Q: The target is a SnoaL-like domain-containing protein from Actinomycetes.
Target sequence: MADPDLLVERYLAALEAADLDAVLALFAPDATVVSPLYGTLPAREFYPVLFADTAESRLTLKATMRGTRDGRDLVSFWFDFDWTLASGEPAPFSVVDVAELDEEGRIERLTIVYDTAPIRGAFDRQRPDVDQDEATAGA
Starting minibinder sequence: SLSREERQRRAAAEIVSGLQSAVIRENANEYALKALLRMVRSPAYRRMLIRRLGGNARAADAAIREQRAFLERQLAEVRRRQ

The predicted pose of the binder on its target:
């Protein structure tokens, strides 16, 4: 994929639709996502987890920025993520993603940058993979 | 009519095939398979499939059943090899 604006449009549409096949089609096979809530995961693991934790997403693009790094294309985009968690709790945030592209124009690394503090509580209450110490502490 | 129903049937088959192909192509491990099972059971995924199938909840639920059966088989296979 060579059109950065089309890449961003397709990514946000796939994300809003919770369409795993559509979102992963934009990524390189071994691509990673760096998330301040989920940590660093392969894209193929991150999106299933994100979608499993989501009841609804409404995404509003605000700006797209383009550049290069060491001969590789770089796309950054700023948007609002109106996230409703599977629990029903709202967890909205404003976010900048930085997508590092491979030679075929696929995302090989997506870095997600936002402030988690306002939504951390709602997210932690819903965590589906709660370790025993966290669950015991909450009781 | 028949054209709408044929489009819905093809779309459902493509959605099922797409997930299966992605799992095989990515050589999904136990972690990814468990997450995918959570995804296909989620309200958001069901709503997305219903939308893509023209509001056809029956077709969406049938596709989800097929995807879930596939993922369960893949997870069992991965666990058997461990």
């Amino acid at each position: 994929m060579a059109d950065p604006d089309l890449l961003v449009e397709r990514y946000l549409a796939a994300l809003e639709a919770a369409d795993l096949d559509a979102v992963l089609a934009l990524f390189a096979p071994d691509a990673t996502v760096v998330s301040p809530l989920y940590g660093t995961l392969p894209a193929r693991e991150f999106y299933p987890v994100l979608f499993a934790d989501t009841a609804e997403s409404r995404l509003t693009l605000k700006a797209t920025m383009r550049g290069t790094r060491d001969g590789r294309d770089l796309v950054s985009f700023w948007f609002d993520f109106d996230w409703t968690l599977a629990s029903g709790e709202p967890a909205p945030f404003s976010v900048v993603d930085v997508a590092e592209l491979d030679e075929e124009g696929r995302i090989e690394r997506l870095t997600i940058v936002y402030d988690t503090a306002p939504i951390r509580g709602a997210f932690d209450r819903q965590r589906p993979d709660v370790d025993q110490d966290e669950a015991t502490a909450g009781a | 009519s028949l054209s709408r129903e044929e489009r819905q049937r093809r779309a459902a088959a493509e959605i099922v095939s797409g997930l299966q192909s992605a799992v095989i192509r990515e050589n999904a491990n136990e972690y990814a398979l468990k997450a995918l099972l959570r995804m296909v059971r989620s309200p958001a995924y069901r709503r997305m499939l219903i939308r893509r199938l023209g509001g056809n909840a029956r077709a969406a639920d049938a596709a989800i059943r097929e995807q879930r059966a596939f993922l369960e088989r893949q997870l069992a296979e991965v666990r058997r090899r461990q």
Every structure and every binding result discussed here is calculated by a model; none has been measured in a laboratory. The first mutant carries Y31→F. Y31 sits on the binder's helix 2 and packs against the target's E45. Is this mutant likely to gain or lose affinity for the target?

A: It is predicted to lose affinity, by a plain margin, so the working design, meaning the best one so far, remains the starting design. The model finds no dependable placement for F31. The substitution removes only a hydroxyl, so a polar group may be useful beside the charged E45, though the packing contact alone doesn't show what that hydroxyl does.

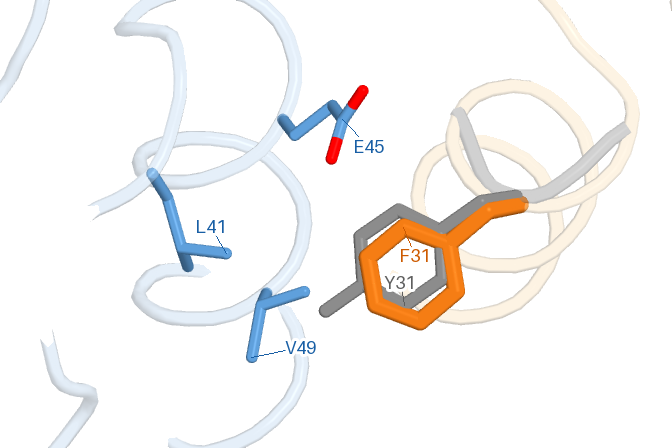
Y31→F laid onto the earlier design's pose, with the old side chain in gray, the new one in orange and the target's L41, E45 and V49 in blue. Dashes in these pictures mark polar contacts in a single prediction; only those that persist from model to model count as bonds in the text.

Q: The next mutant makes two substitutions, E26→P and S42→K. E26, on helix 1, packs on the target's R44 and forms a salt bridge with it. S42 lies in a loop and only grazes the target's F51 and A52. Would you expect the pair to loosen the binder's hold?

A: Yes, the predicted hold is plainly looser, and the working design stays as it was. Neither new residue gets a reliable position. P26 can't carry the negative charge that pairs with R44, which may be part of the loss, but with two changes made together the blame can't be divided.

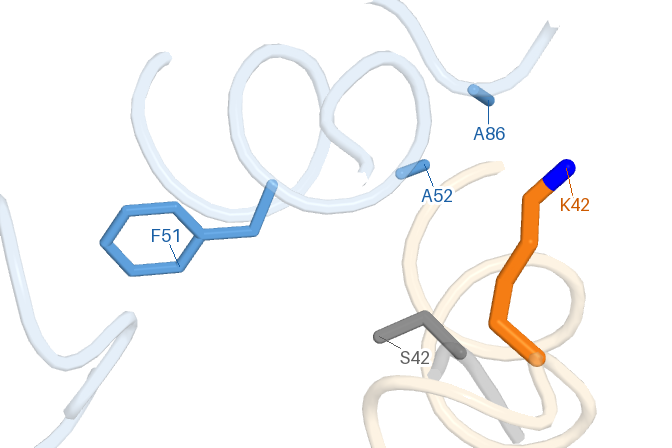
The S42→K substitution beside the target's F51, A52 and A86.

Q: Now R38→L, on helix 2. R38 packs on the target's A52 and makes a salt bridge with its D53. Compared with the working design, does this mutant improve binding?

A: No, predicted binding declines, again plainly, and R38 is kept. The model offers no trustworthy pose for L38. Leucine has no charge to offer D53, so the lost salt bridge is a reasonable suspect.

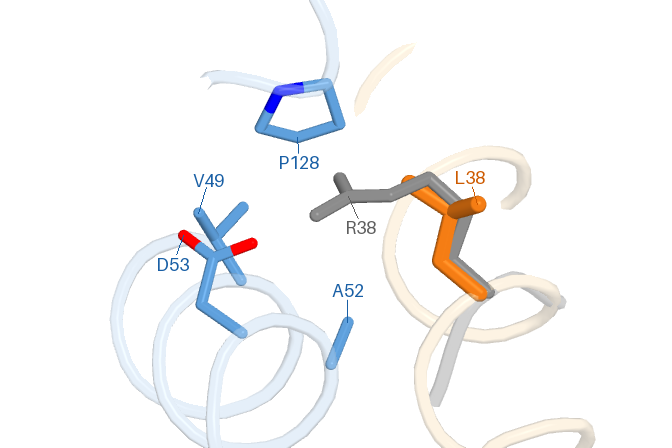
R38→L laid onto the earlier design's pose, near the target's V49, A52, D53 and P128.

Q: On helix 3, M48 packs against the target's A17, A18 and D19. How does M48→Y alter the way the binder recognises the target?

A: Recognition is predicted to worsen, and by a large margin, so M48 stays. Where Y48 would settle is unclear. A bulky, rigid ring may suit this spot less well than methionine's slim, flexible chain, but the contacts don't prove it.

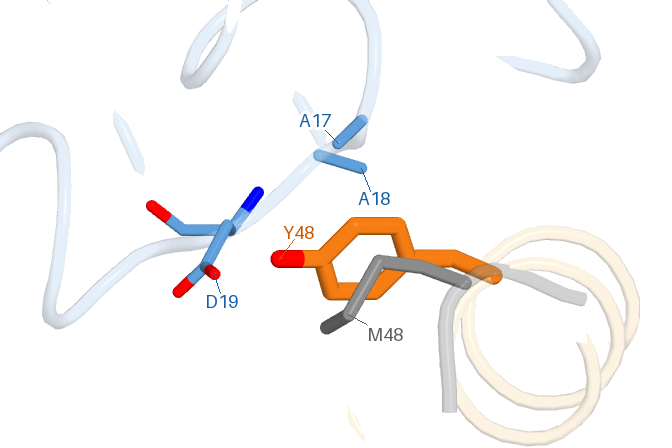
M48→Y laid onto the earlier design's pose, with the target's A17, A18 and D19.

Q: Two neighbours on helix 3 change next: R51→Q and R52→E. R51 has no lasting contact with the target, while R52 forms a salt bridge with the target's D19. Could this mutant have a tighter hold?

A: No, the computed hold is much looser, and both arginines remain in the working design. The new side chains have no interpretable contacts. E52 would bring a negative charge towards the negative D19, which probably hurts, although the share owed to R51→Q is unknown.

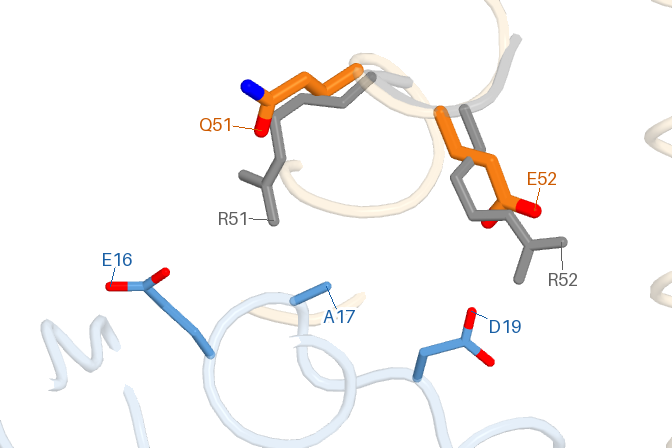
R51→Q and R52→E laid onto the earlier design's pose, beside the target's E16, A17 and D19.

Q: Consider M39→I. M39 is on helix 2 and packs on the target's L20, P48 and F51. Does the mutant look likely to gain affinity or lose it?

A: It is expected to lose a great deal of affinity, so M39 is retained. No firm pose emerges for I39. Isoleucine is still hydrophobic but shorter, so reach may matter here as much as greasiness.

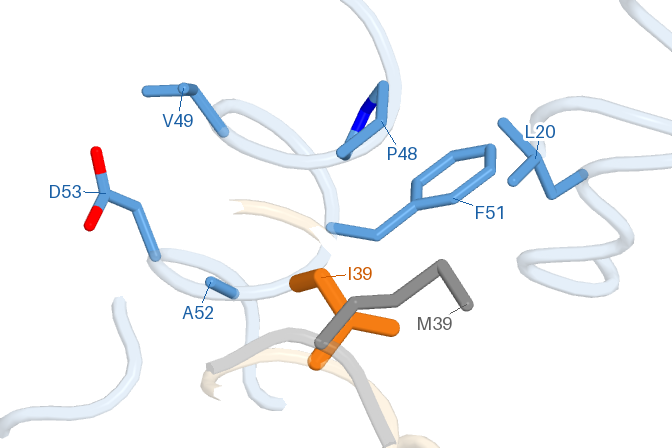
M39→I laid onto the earlier design's pose, near the target's L20, P48, V49, F51, A52 and D53.

Q: The next mutant combines E26→Y with Y45→L. E26 still has its packing and salt bridge with the target's R44; Y45, on helix 3, makes only slight contact with the target's A18. Does the pair weaken the grip?

A: Yes, the modelled grip weakens greatly, and the working design is unchanged. The model can't place either new residue with assurance. Y26 gives up the charge that pairs with R44, but Y45 changes at the same time, so the result is no clean verdict on tyrosine at position 26.

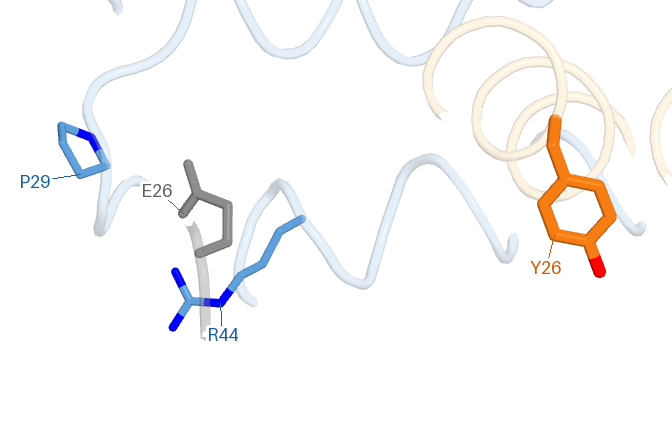
E26→Y laid onto the earlier design's pose, with the target's P29 and R44.

Q: Helix 2 now takes Y31→I and R38→F together. Y31 packs on the target's E45; R38 packs on A52 and pairs with D53. Set against the working design, is binding better?

A: No, the prediction is plainly worse, and Y31 and R38 both stay. Neither I31 nor F38 has a pose worth reading. Both replacements are purely hydrophobic and sit near acidic target residues, which may be a poor match. The earlier single changes, Y31→F and R38→L, were also predicted to lose.

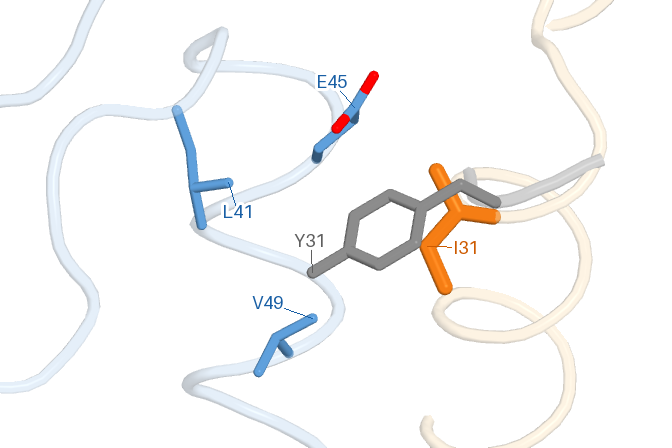
Y31→I laid onto the earlier design's pose, near the target's L41, E45 and V49.

Q: What about S42→E with R47→F? S42 brushes the target's F51 and A52 from its loop, and the side chain of R47, on helix 3, hydrogen-bonds to the backbone of the target's A55. How is recognition affected?

A: It is predicted to become much worse, and the working design keeps S42 and R47. The contacts of E42 and F47 can't be read with confidence. Phenylalanine's side chain can't form hydrogen bonds as arginine's does, a likely cost, but S42→E may contribute too.

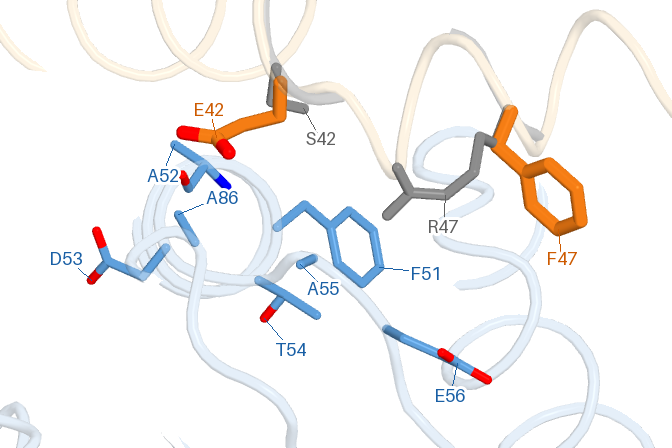
S42→E and R47→F laid onto the earlier design's pose, around the target's F51, A52, D53, T54, A55, E56 and A86.

Q: Position 26 comes up again, this time alone, with E26→F. The glutamate on offer for replacement packs on the target's R44 and forms a salt bridge with it. Could phenylalanine give a tighter hold?

A: Yes, a far tighter one by prediction, and F26 is carried forward into a new working design. F26 packs on the target's L24, and the backbone of the neighbouring N27 gains a hydrogen bond to R44. The salt bridge is gone, so hydrophobic contact with L24 may be worth more here than that charge pair.

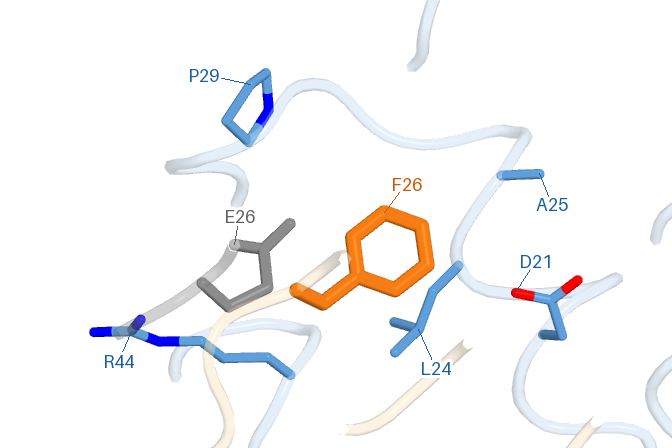
E26→F beside the target's D21, L24, A25, P29 and R44.

Q: With F26 now packing on the target's L24, the next mutant makes F26→P. Is affinity likely to rise or fall?

A: It is predicted to fall steeply, so F26 stays. P26 has no dependable pose. Proline is smaller and has no aromatic ring to set against L24, and it also tends to disturb helices; either could contribute. This time proline is the only change, so the loss belongs to it.

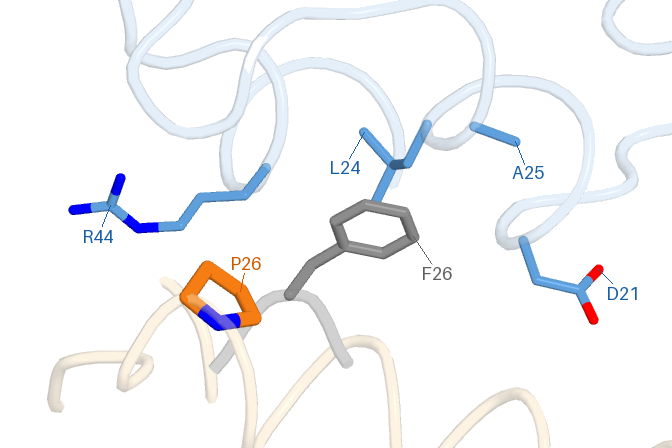
F26→P with the target's D21, L24, A25 and R44.

Q: Next come S3→D, on helix 1, and M48→R, on helix 3. In the present working design neither S3 nor M48 has a steady contact with the target. Would this mutant slacken the binder's hold?

A: No, the hold is predicted to tighten, by a plain margin, and D3 and R48 both join the working design. R48's side chain now hydrogen-bonds to the backbone of the target's A55, whereas D3 still touches nothing steadily. Arginine's long polar side chain plausibly helps, but the two substitutions weren't separated, so the credit isn't settled.

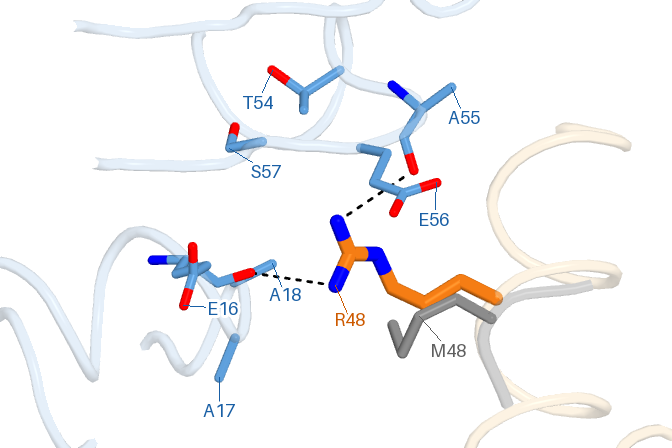
M48→R near the target's E16, A17, A18, T54, A55, E56 and S57.

Q: Back on helix 2, M39 now packs on the target's F51 and A52. Does M39→W improve on the working design?

A: Yes, predicted binding is plainly better, and W39 is carried forward. It keeps the packing on F51 and A52, adds A18, and its side chain hydrogen-bonds to the backbone of F51. A large aromatic side chain that can also hydrogen-bond seems to suit this site.

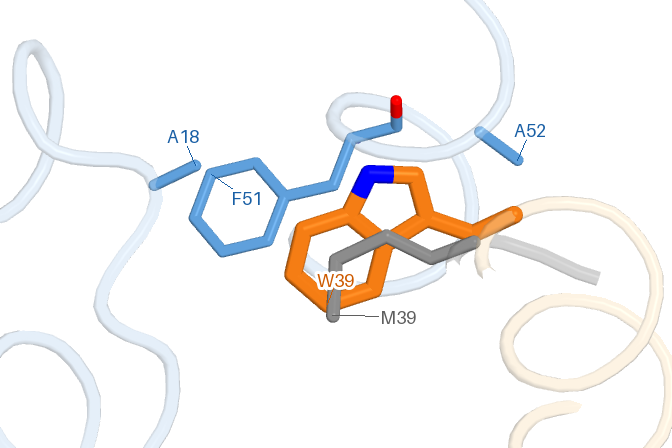
M39→W with the target's A18, F51 and A52.

Q: The next mutant pairs F26→R with R38→M. F26 packs on the target's L24 and A25, and its backbone hydrogen-bonds to R44; R38 packs on A52 and P128 and forms a salt bridge with D53. What happens to recognition?

A: It is predicted to deteriorate badly, so F26 and R38 remain. The model commits to no pose for R26 or M38. R26 would put a positive charge near the positive R44, and M38 can't pair with D53. Both are plausible costs, but their shares can't be told apart.

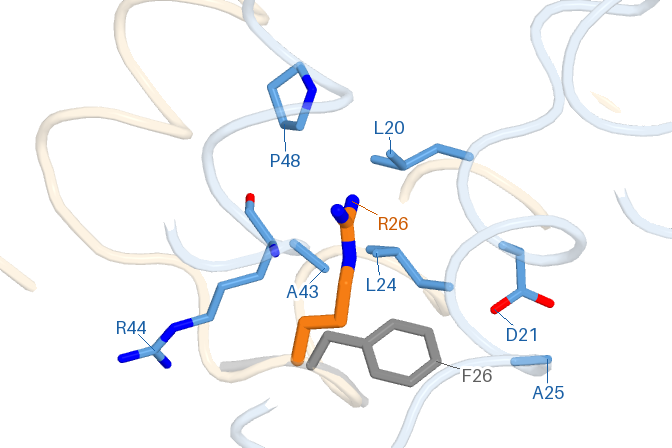
F26→R laid onto the earlier design's pose, among the target's L20, D21, L24, A25, A43, R44 and P48.

Q: Now W39→L. W39 packs on the target's A18, F51 and A52 and hydrogen-bonds to the backbone of F51. Might leucine hold more tightly?

A: No, the predicted hold is plainly looser, and W39 stays. L39 still packs on F51 and A52 but loses A18 and the hydrogen bond. R48's bond to the backbone of the target's E16 disappears as well. Leucine's smaller, nonpolar side chain probably covers too little here.

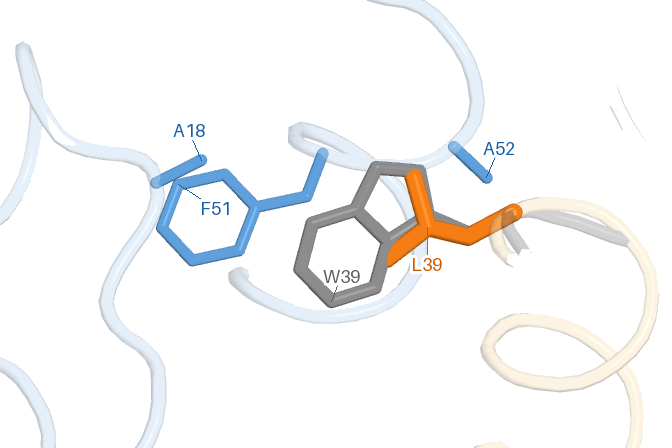
W39→L with the target's A18, F51 and A52.

Q: On helix 1, the binder's S21 makes only marginal contact with the target's D21. Does S21→T shift affinity either way?

A: Probably not; affinity is predicted to hold about level, and the working design keeps S21. T21 touches D21 just as lightly. The two side chains are alike in polarity and close in size, so little change is unsurprising.

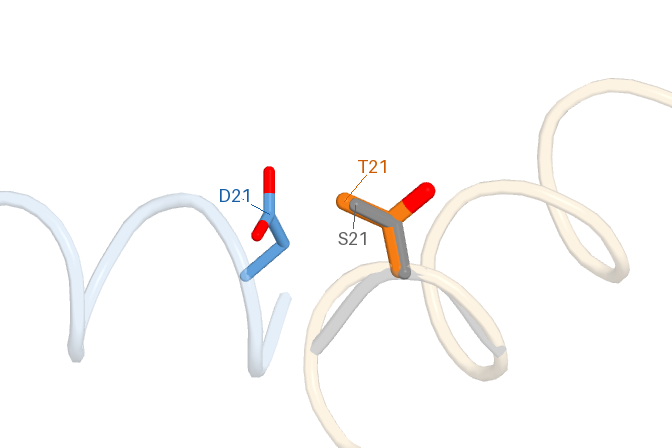
S21→T beside the target's D21.

Q: Then N29→L and L36→F together. N29, in a loop, packs on and hydrogen-bonds to the target's E45; L36, on helix 2, packs on L20 and P48. Do they loosen the hold?

A: Yes, by a large predicted margin, and N29 and L36 are kept. Neither replacement has a pose to rely on. L29 can't hydrogen-bond to E45 through its side chain, and F36 may be too bulky for its place, but the mutant doesn't show which matters more.

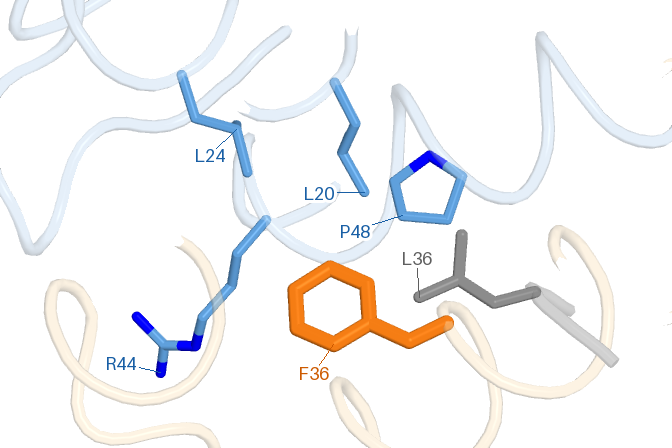
L36→F with the target's L20, L24, R44 and P48.

Q: Which design comes out best overall?

A: The one carrying S3→D, E26→F, M39→W and M48→R, predicted to bind far better than the starting design.
Final sequence: SLDREERQRRAAAEIVSGLQSAVIRFNANEYALKALLRWVRSPAYRRRLIRRLGGNARAADAAIREQRAFLERQLAEVRRRQ

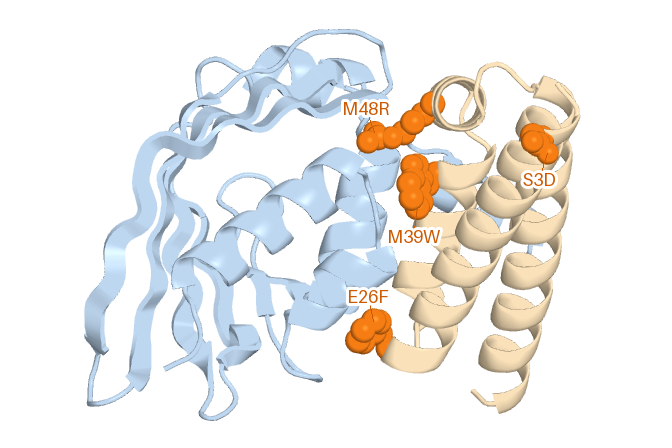
The whole final complex, with the target in pale blue, the binder in pale orange and the side chains that differ from the start as orange spheres.

Q: So what does this target want from a binder?

A: The predictions favor greasy side chains over its hydrophobic patches, framed by polar and positive ones that answer its acids and exposed backbone. At position 26 they favor phenylalanine against the target's L24 and A25. Proline fails there on its own, while tyrosine and arginine were tried only alongside other changes. At 39 they favor tryptophan over A18, F51 and A52; isoleucine and leucine both fall short.

On helix 3, R48 reaches the backbone of E16, A17 and A55. Tyrosine loses at that position, and arginine's gain came together with S3→D. R51 and R52 now meet E56 and the backbone of A17, and are best left positive, though they were only tested as a pair.

Y31, beside E45 and V49, is best kept, since even phenylalanine is predicted to lose. R38 should keep its charge for D53. N29 and L36 also look worth keeping, with the doubt that they changed together. S21 tolerates threonine. The main things to avoid are uncharged residues facing D53, negative charge near D19, and short side chains where W39 sits.